# Designing a minibinder against an HPt domain-containing protein

The target was an HPt domain-containing protein from unclassified Candidatus Rokubacteria.

Target sequence: MAGEIPPVDLSAALKSVGGNEELLGELVKIFLEELPRRLDAVRHAVSRGDTEESRRIAHSLKGALTMLGAAEGRALARQVEGLADARQLKAATQLIESFALELERVAAFYRSAQKGNNATP

Starting binder: MTREEILEEALRRAEEIVEESGEVEMTPEVRDEVREAIYEVYDEYIEGRSFLPSRVVRVVQENPGPLLSSPRGIALLAMAAADVFELEPDQ

Backbone model:
């Protein structure tokens, strides 16, 4: 429980938006709104051997995770993208559930941060 | 992909993202604003194959058209750019 690496570095995320917290909030909303569909799509693309679609979705998620300060998620997205680019989707399949788990950790972090803003500690 | 193909894909994808958001009606004026924002990001991209999220966001924020100047509009444009271009983490 304690001691795990957080899924998000908020300082990095704020740097991406020049300290603009409202803008970061809007980026987070878009990410959370799109995530279920994008995750289902990348799972499907990898399972059916669709290398181009797998690469495209992983690339898109990599970009979003980069802006949101999610270094571990970005690294996994990069690996899935690289394996798709190399046509090694069997190996990508072995990573996809770790990727999904990390994406859900990022989402949970940001959902908790948004609720924390409404609640005084 | 060639630079021209990257730009064409980025323009088309950005227009789709903005249209699918439902935030604004996709009039010719809105389409022009989306395309202008992507051209400005593309100018940064053609100096290298990847750049920093803070640079993409700054470029989009500095000269938004009046129809996409809200924080939501800026975020949509930034996400569109991130969808197509190769970003590197900020330091």
């Amino acid at each position: 429980m304690a001691g795990e690496i957080p899924p998000v570095d908020l300082s990095a995320a704020l740097k991406s938006v020049g300290g603009n917290e409202e803008l970061l909030g809007e980026l987070v909303k878009i990410f959370l709104e799109e995530l279920p569909r994008r995750l289902d799509a990348v799972r499907h693309a990898v399972s059916r051997g669709d290398t181009e679609e797998s690469r495209r979705i992983a690339h898109s998620l990599k970009g979003a995770l980069t802006m949101l300060g999610a270094a571990e998620g970005r690294a996994l997205a990069r690996q899935v993208e690289g394996l798709a680019d190399a046509r090694q989707l069997k190996a990508a399949t072995q990573l996809i559930e770790s990727f999904a788990l990390e994406l859900e950790r990022v989402a949970a972090f940001y959902r908790s941060a948004q609720k924390g803003n409404n609640a005084t500690p | 992909m060639t630079r021209e193909e990257i730009l064409e894909e980025a323009l088309r994808r950005a227009e789709e993202i903005v249209e699918e958001s439902g935030e604004v009606e996709m009039t010719p004026e809105v389409r022009d604003e989306v395309r202008e924002a992507i051209y400005e990001v593309y100018d940064e991209y053609i100096e290298g194959r990847s750049f920093l999220p803070s640079r993409v966001v700054r470029v989009v924020q500095e000269n938004p058209g009046p129809l996409l100047s809200s924080p939501r509009g800026i975020a949509l444009l930034a996400m569109a750019a991130a969808d197509v271009f190769e970003l590197e983490p900020d330091q």

Nothing was measured in the laboratory; all structures and effects on binding are model predictions.

Trial 1. For the binder carrying E86D, predicted association with the target was on par with that of the template (the best design so far, here the starting binder). Loop residue E86 formed a salt bridge with target K62 but lay near the like-charged target E81. The shorter aspartate kept the bridge, avoided E81 and packed against target H59, with no net benefit. The template was unchanged.

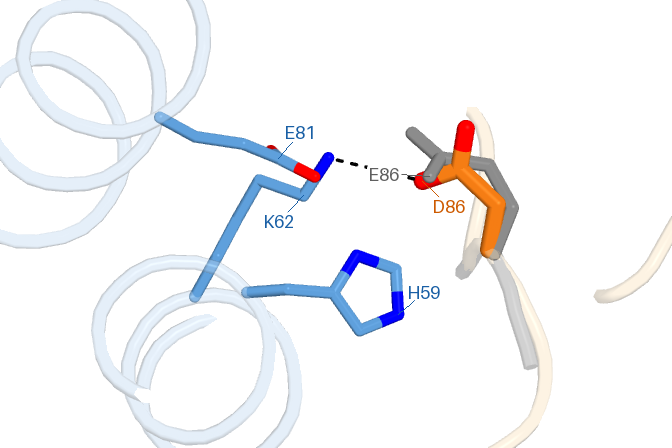
E86D, with the old side chain in gray, the new one in orange and target H59, K62 and E81 in blue. Dashes in these pictures mark polar contacts in a single prediction; only those that persist from model to model count as bonds in the text.

Trial 2. With S50T/F51M, the binder's engagement with the target was predicted to be enhanced. Neither loop position made steady contact with the target before or after, and binder M79 lost its packing against target M67, so the contacts did not explain the gain. Both substitutions were carried forward.

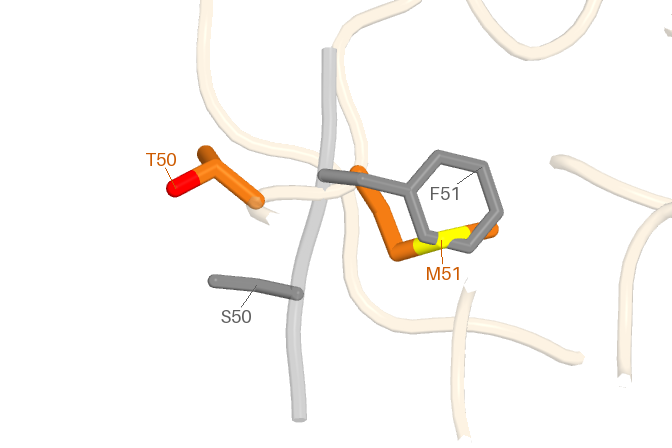
S50T/F51M, with the old binder laid onto the new pose and no target residue near enough to draw.

Trial 3. When L76E/V84A was introduced into the template, predicted binding declined sharply, and the binder could not be placed with confidence. In helix 4, L76 had packed against target I30, while V84 only grazed target H59. Putting a charge against a hydrophobic side chain was a plausible cause, but neither substitution was tested alone.

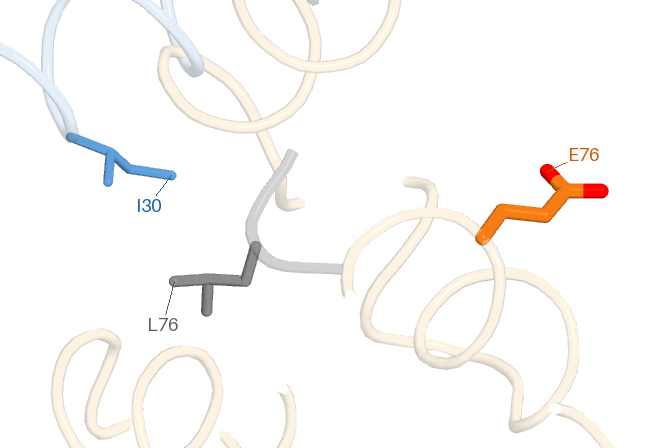
L76E near target I30, overlaid on the template's pose.

Trial 4. Against the target, the E86D form of the updated template performed worse in the prediction. As in trial 1, D86 kept the bridge to target K62 and packed against H59. Elsewhere, binder E20 approached the like-charged target E34, binder V57 lost contact with target V17, and binder Q61 gained contact with target L23. These shifts may have mattered, and a substitution that was neutral in one background did not stay neutral in another.

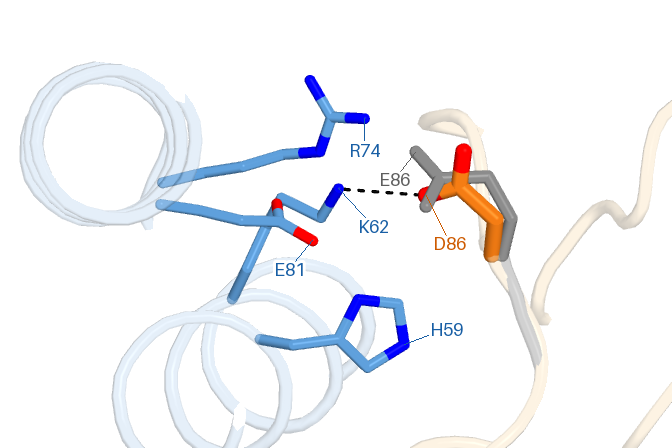
E86D with target H59, K62, R74 and E81.

Trial 5. For the binder carrying E86K, predicted association was strongly disfavored relative to the template, and no reliable bound arrangement emerged. Lysine might have suited target E81, but it would replace the salt bridge to target K62 with repulsion, close to the positive target R74 as well. Both acidic side chains tried here had kept that bridge, suggesting that negative charge mattered.

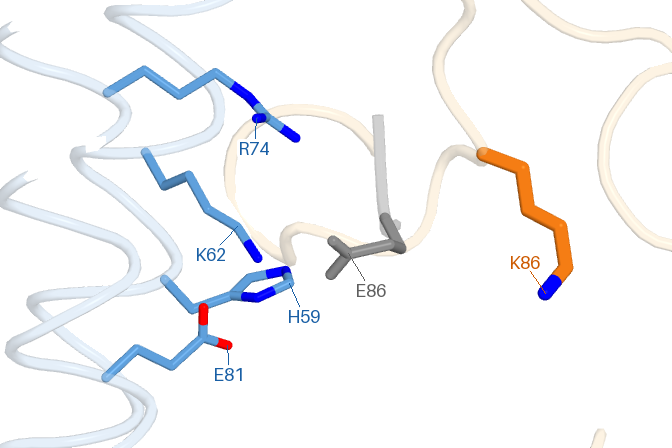
E86K with target H59, K62, R74 and E81, overlaid on the template's pose.

Trial 6. If the binder took on M79L, its engagement was expected to be severely impaired, with its position on the target left uncertain. From helix 4, M79 had packed into a hydrophobic patch formed by target L27, I30, F31 and A64. Leucine is also hydrophobic, but it is shorter and branched, so the patch probably needed the reach and flexibility of methionine.

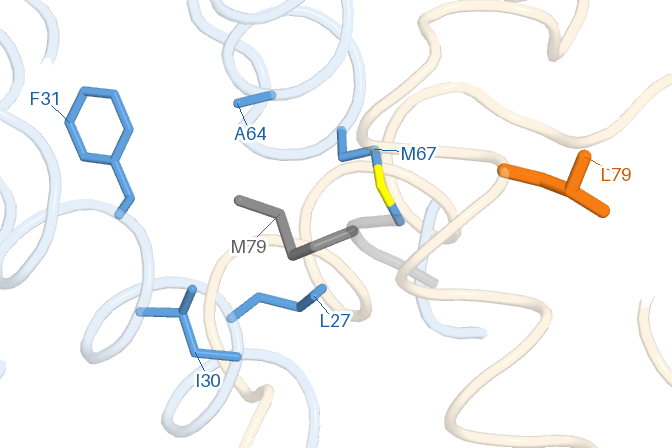
M79L among target L27, I30, F31, A64 and M67, overlaid on the template's pose.

Trial 7. When R72M/D90S was introduced, modelled binding declined steeply, leaving no dependable complex. R72, in helix 4, had packed against target E26 and formed salt bridges with both E26 and E33, while D90, in the terminal loop, had rested against target K15. Methionine cannot form those bridges and serine gives up a charge beside K15, but the two effects could not be separated.

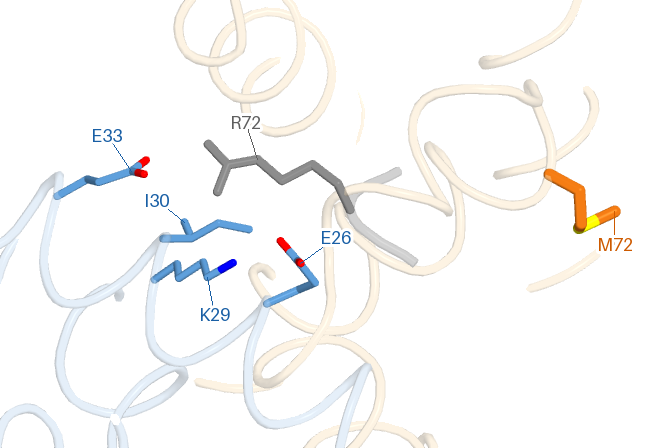
R72M with target E26, K29, I30 and E33, overlaid on the template's pose.

Trial 8. Against the target, the F85Y/D90E form was predicted to perform far worse than the template, and its placement was unreliable. Loop residue F85 had hydrogen-bonded to target H59 through the backbone, which tyrosine could in principle also do, and E90 retained the negative charge next to target K15. The earlier contacts offered no clear explanation for the cost of two such conservative changes.

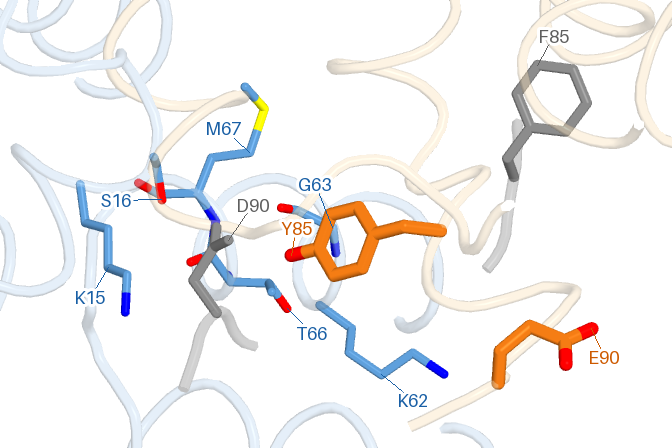
F85Y/D90E with target K15, S16, K62, G63, T66 and M67, overlaid on the template's pose.

Trial 9. For the binder carrying R13L/S54T/A78W/E86K, computed association was heavily disfavored, with no trustworthy docking. R13L removed a helix 1 charge near the like-charged target R38 and R56, and S54T enlarged a helix 3 residue that packed against target S16. A78W added great bulk where helix 4 had only brushed target L27 and M67. Since E86K alone had been very costly, this trial said little about the other three.

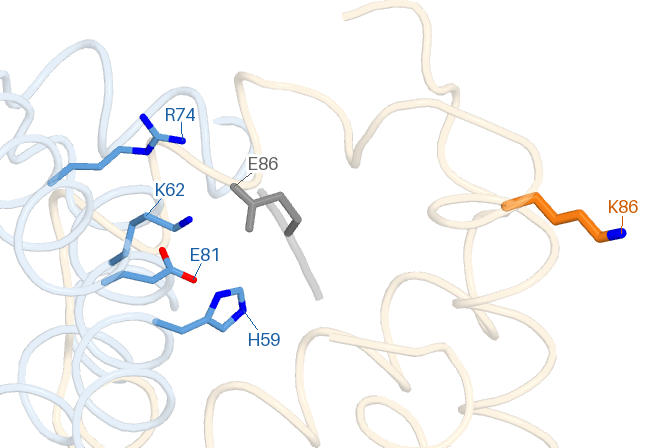
E86K with target H59, K62, R74 and E81, overlaid on the template's pose.

Trial 10. With A75I/F85Y, engagement was predicted to be greatly impaired, and the bound position was again uncertain. A75 had packed against target E26 and L27, where a branched isoleucine might have crowded helix 4 away from the surface. F85Y had now appeared in two large losses, which made it suspect too, although it was never isolated.

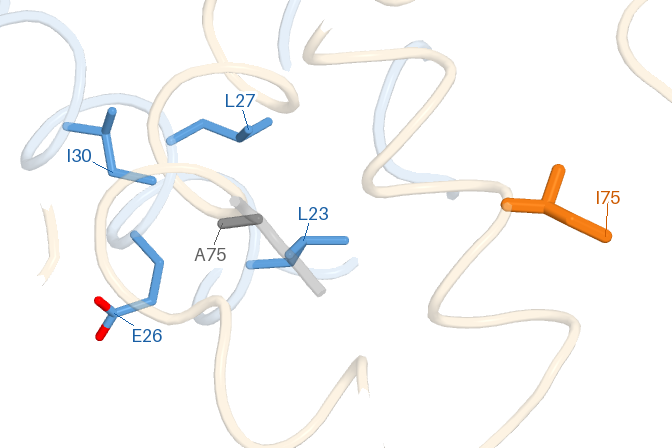
A75I with target L23, E26, L27 and I30, overlaid on the template's pose.

Trial 11. When D90Q was introduced, predicted binding held steady. Glutamine kept the packing against target K15 and also reached S16, while binder P89 lost contact with target T66. Position 90 therefore seemed not to need a negative charge, shifting suspicion toward R72M and F85Y in trials 7 and 8. The template kept D90.

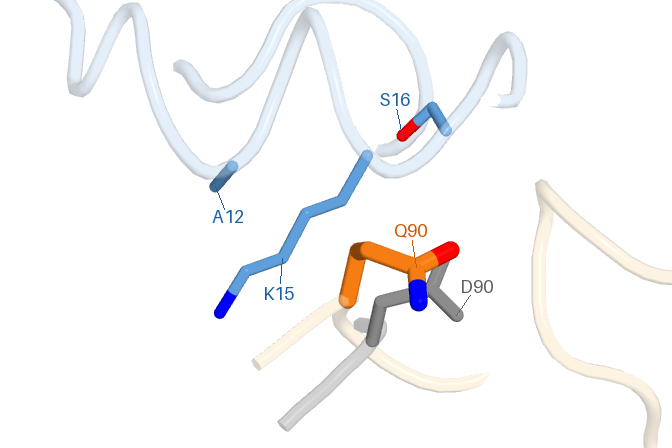
D90Q with target A12, K15 and S16.

Trial 12. Against the target, the P71A form performed better than the template in the prediction. Alanine packed against target E22 from helix 4, just as proline had. The backbone hydrogen bond to target H59 moved from binder F85 to V84, and binder V57 lost contact with target V17. This suggested a small repositioning, without clearly explaining the gain. P71A was carried forward.

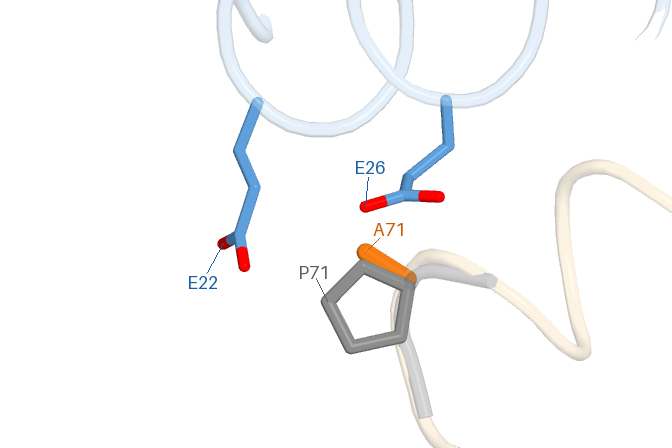
P71A with target E22 and E26.

Trial 13. For the binder carrying E36D/E47R/P64A/A71P, predicted association was favored over that of the template. Positions 36 and 47 in helix 2 and loop position 64 had no steady target contact in either form, and the restored P71 still packed against target E22. Any benefit may have come indirectly, through the binder's shape or charge, and no single substitution could be credited. All four were carried forward, undoing P71A.

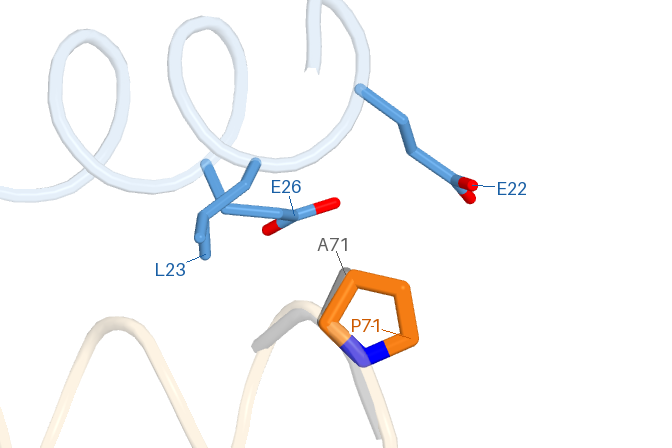
A71P with target E22, L23 and E26.

Trial 14. If the binder took on R72E, its engagement was expected to be impaired. Glutamate still packed against target E26, but the bridges to E26 and E33 were lost, and it now faced E26 with a like charge. Binder E23 also approached target E33, and binder V84 lost its hydrogen bond to target H59. This acidic part of the target appeared to prefer a positive partner, so R72 stayed.

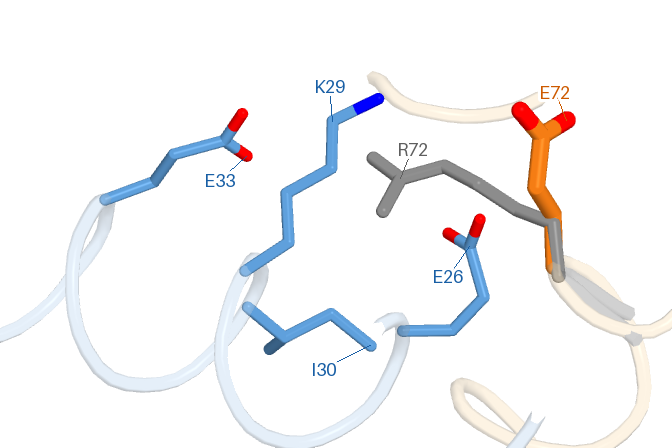
R72E with target E26, K29, I30 and E33.

Trial 15. When L87E was introduced, predicted binding declined markedly. Loop residue L87 had packed against target T66 and M67 and made a backbone hydrogen bond to target R74, whereas E87 made no steady contact. Binder A82 also lost its packing against target G63, and binder E86 its bridge to target K62. Leucine probably served as a hydrophobic anchor that held its neighbors in place.

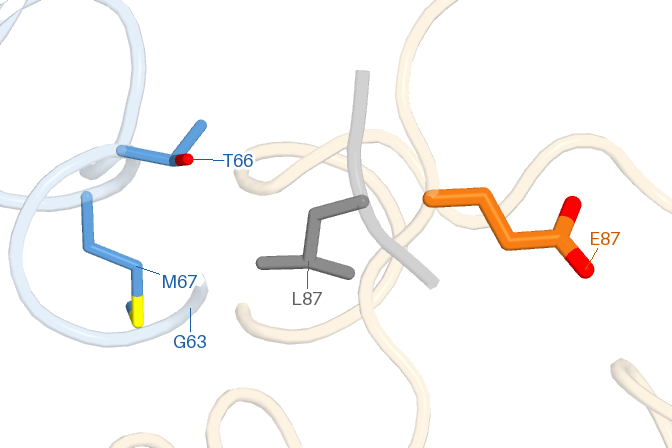
L87E with target G63, T66 and M67.

Trial 16. Against the target, the Q61R/P71L/I74M/E88V form was predicted to perform worse than the template. R61 in helix 3 and L71 in helix 4 both gained packing against target L23, but M74 only grazed it, where I74 had packed against it. Loop residue V88 lost the glancing contact that E88 had made with target R74, while binder M79 regained contact with target M67. The added contacts brought no net benefit, and no one substitution could be blamed.

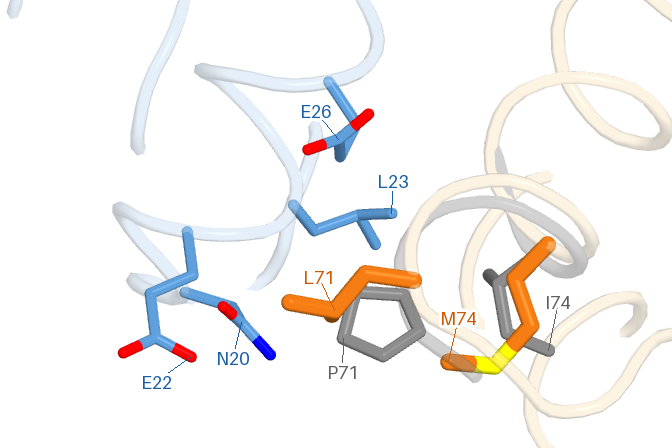
P71L/I74M with target N20, E22, L23 and E26.

The best design came from trial 13 and differed from the start by E36D/E47R/S50T/F51M/P64A. It had a confidently modelled interface and was predicted to bind far better than the starting binder, although none of these five positions made steady contact with the target.

Final binder: MTREEILEEALRRAEEIVEESGEVEMTPEVRDEVRDAIYEVYDEYIRGRTMLPSRVVRVVQENAGPLLSSPRGIALLAMAAADVFELEPDQ

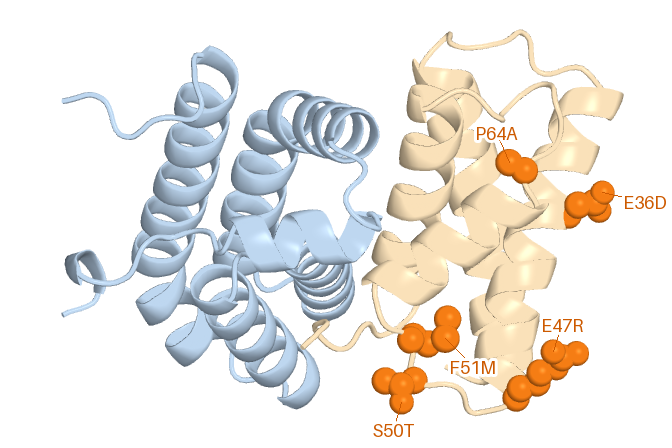
The final complex, with the target in pale blue, the binder in pale orange and side chains that differ from the start as orange spheres.

The predictions favored a binder that laid helix 4 and the following loop across the target, with hydrophobic anchors flanked by matched charges. Single substitutions gave the clearest evidence: position 79 favored a flexible methionine against target L27, I30 and A64, and position 87 a hydrophobic leucine against T66 and M67. Position 72 favored a positive side chain for target E26 and E33, and position 86 a negative one, preferably glutamate, for K62 and, in the final design, R74. Position 71 accepted proline or alanine, and position 90 aspartate or glutamine.

Other preferences were less certain. Binder I74, a small A75 and L76 covered target L23, L27 and I30, and phenylalanine looked safer than tyrosine at 85, but these were changed only in combinations. Binder P53, A82 and D83 were never varied; P53 and A82 packed against target M67, and D83 bridged to target R38.

The predictions argued against reversing the charge at 72 or 86, swapping methionine for leucine at 79, and putting an acidic side chain at 87 or probably 76. They favored keeping these contacts intact while exploring positions away from the interface.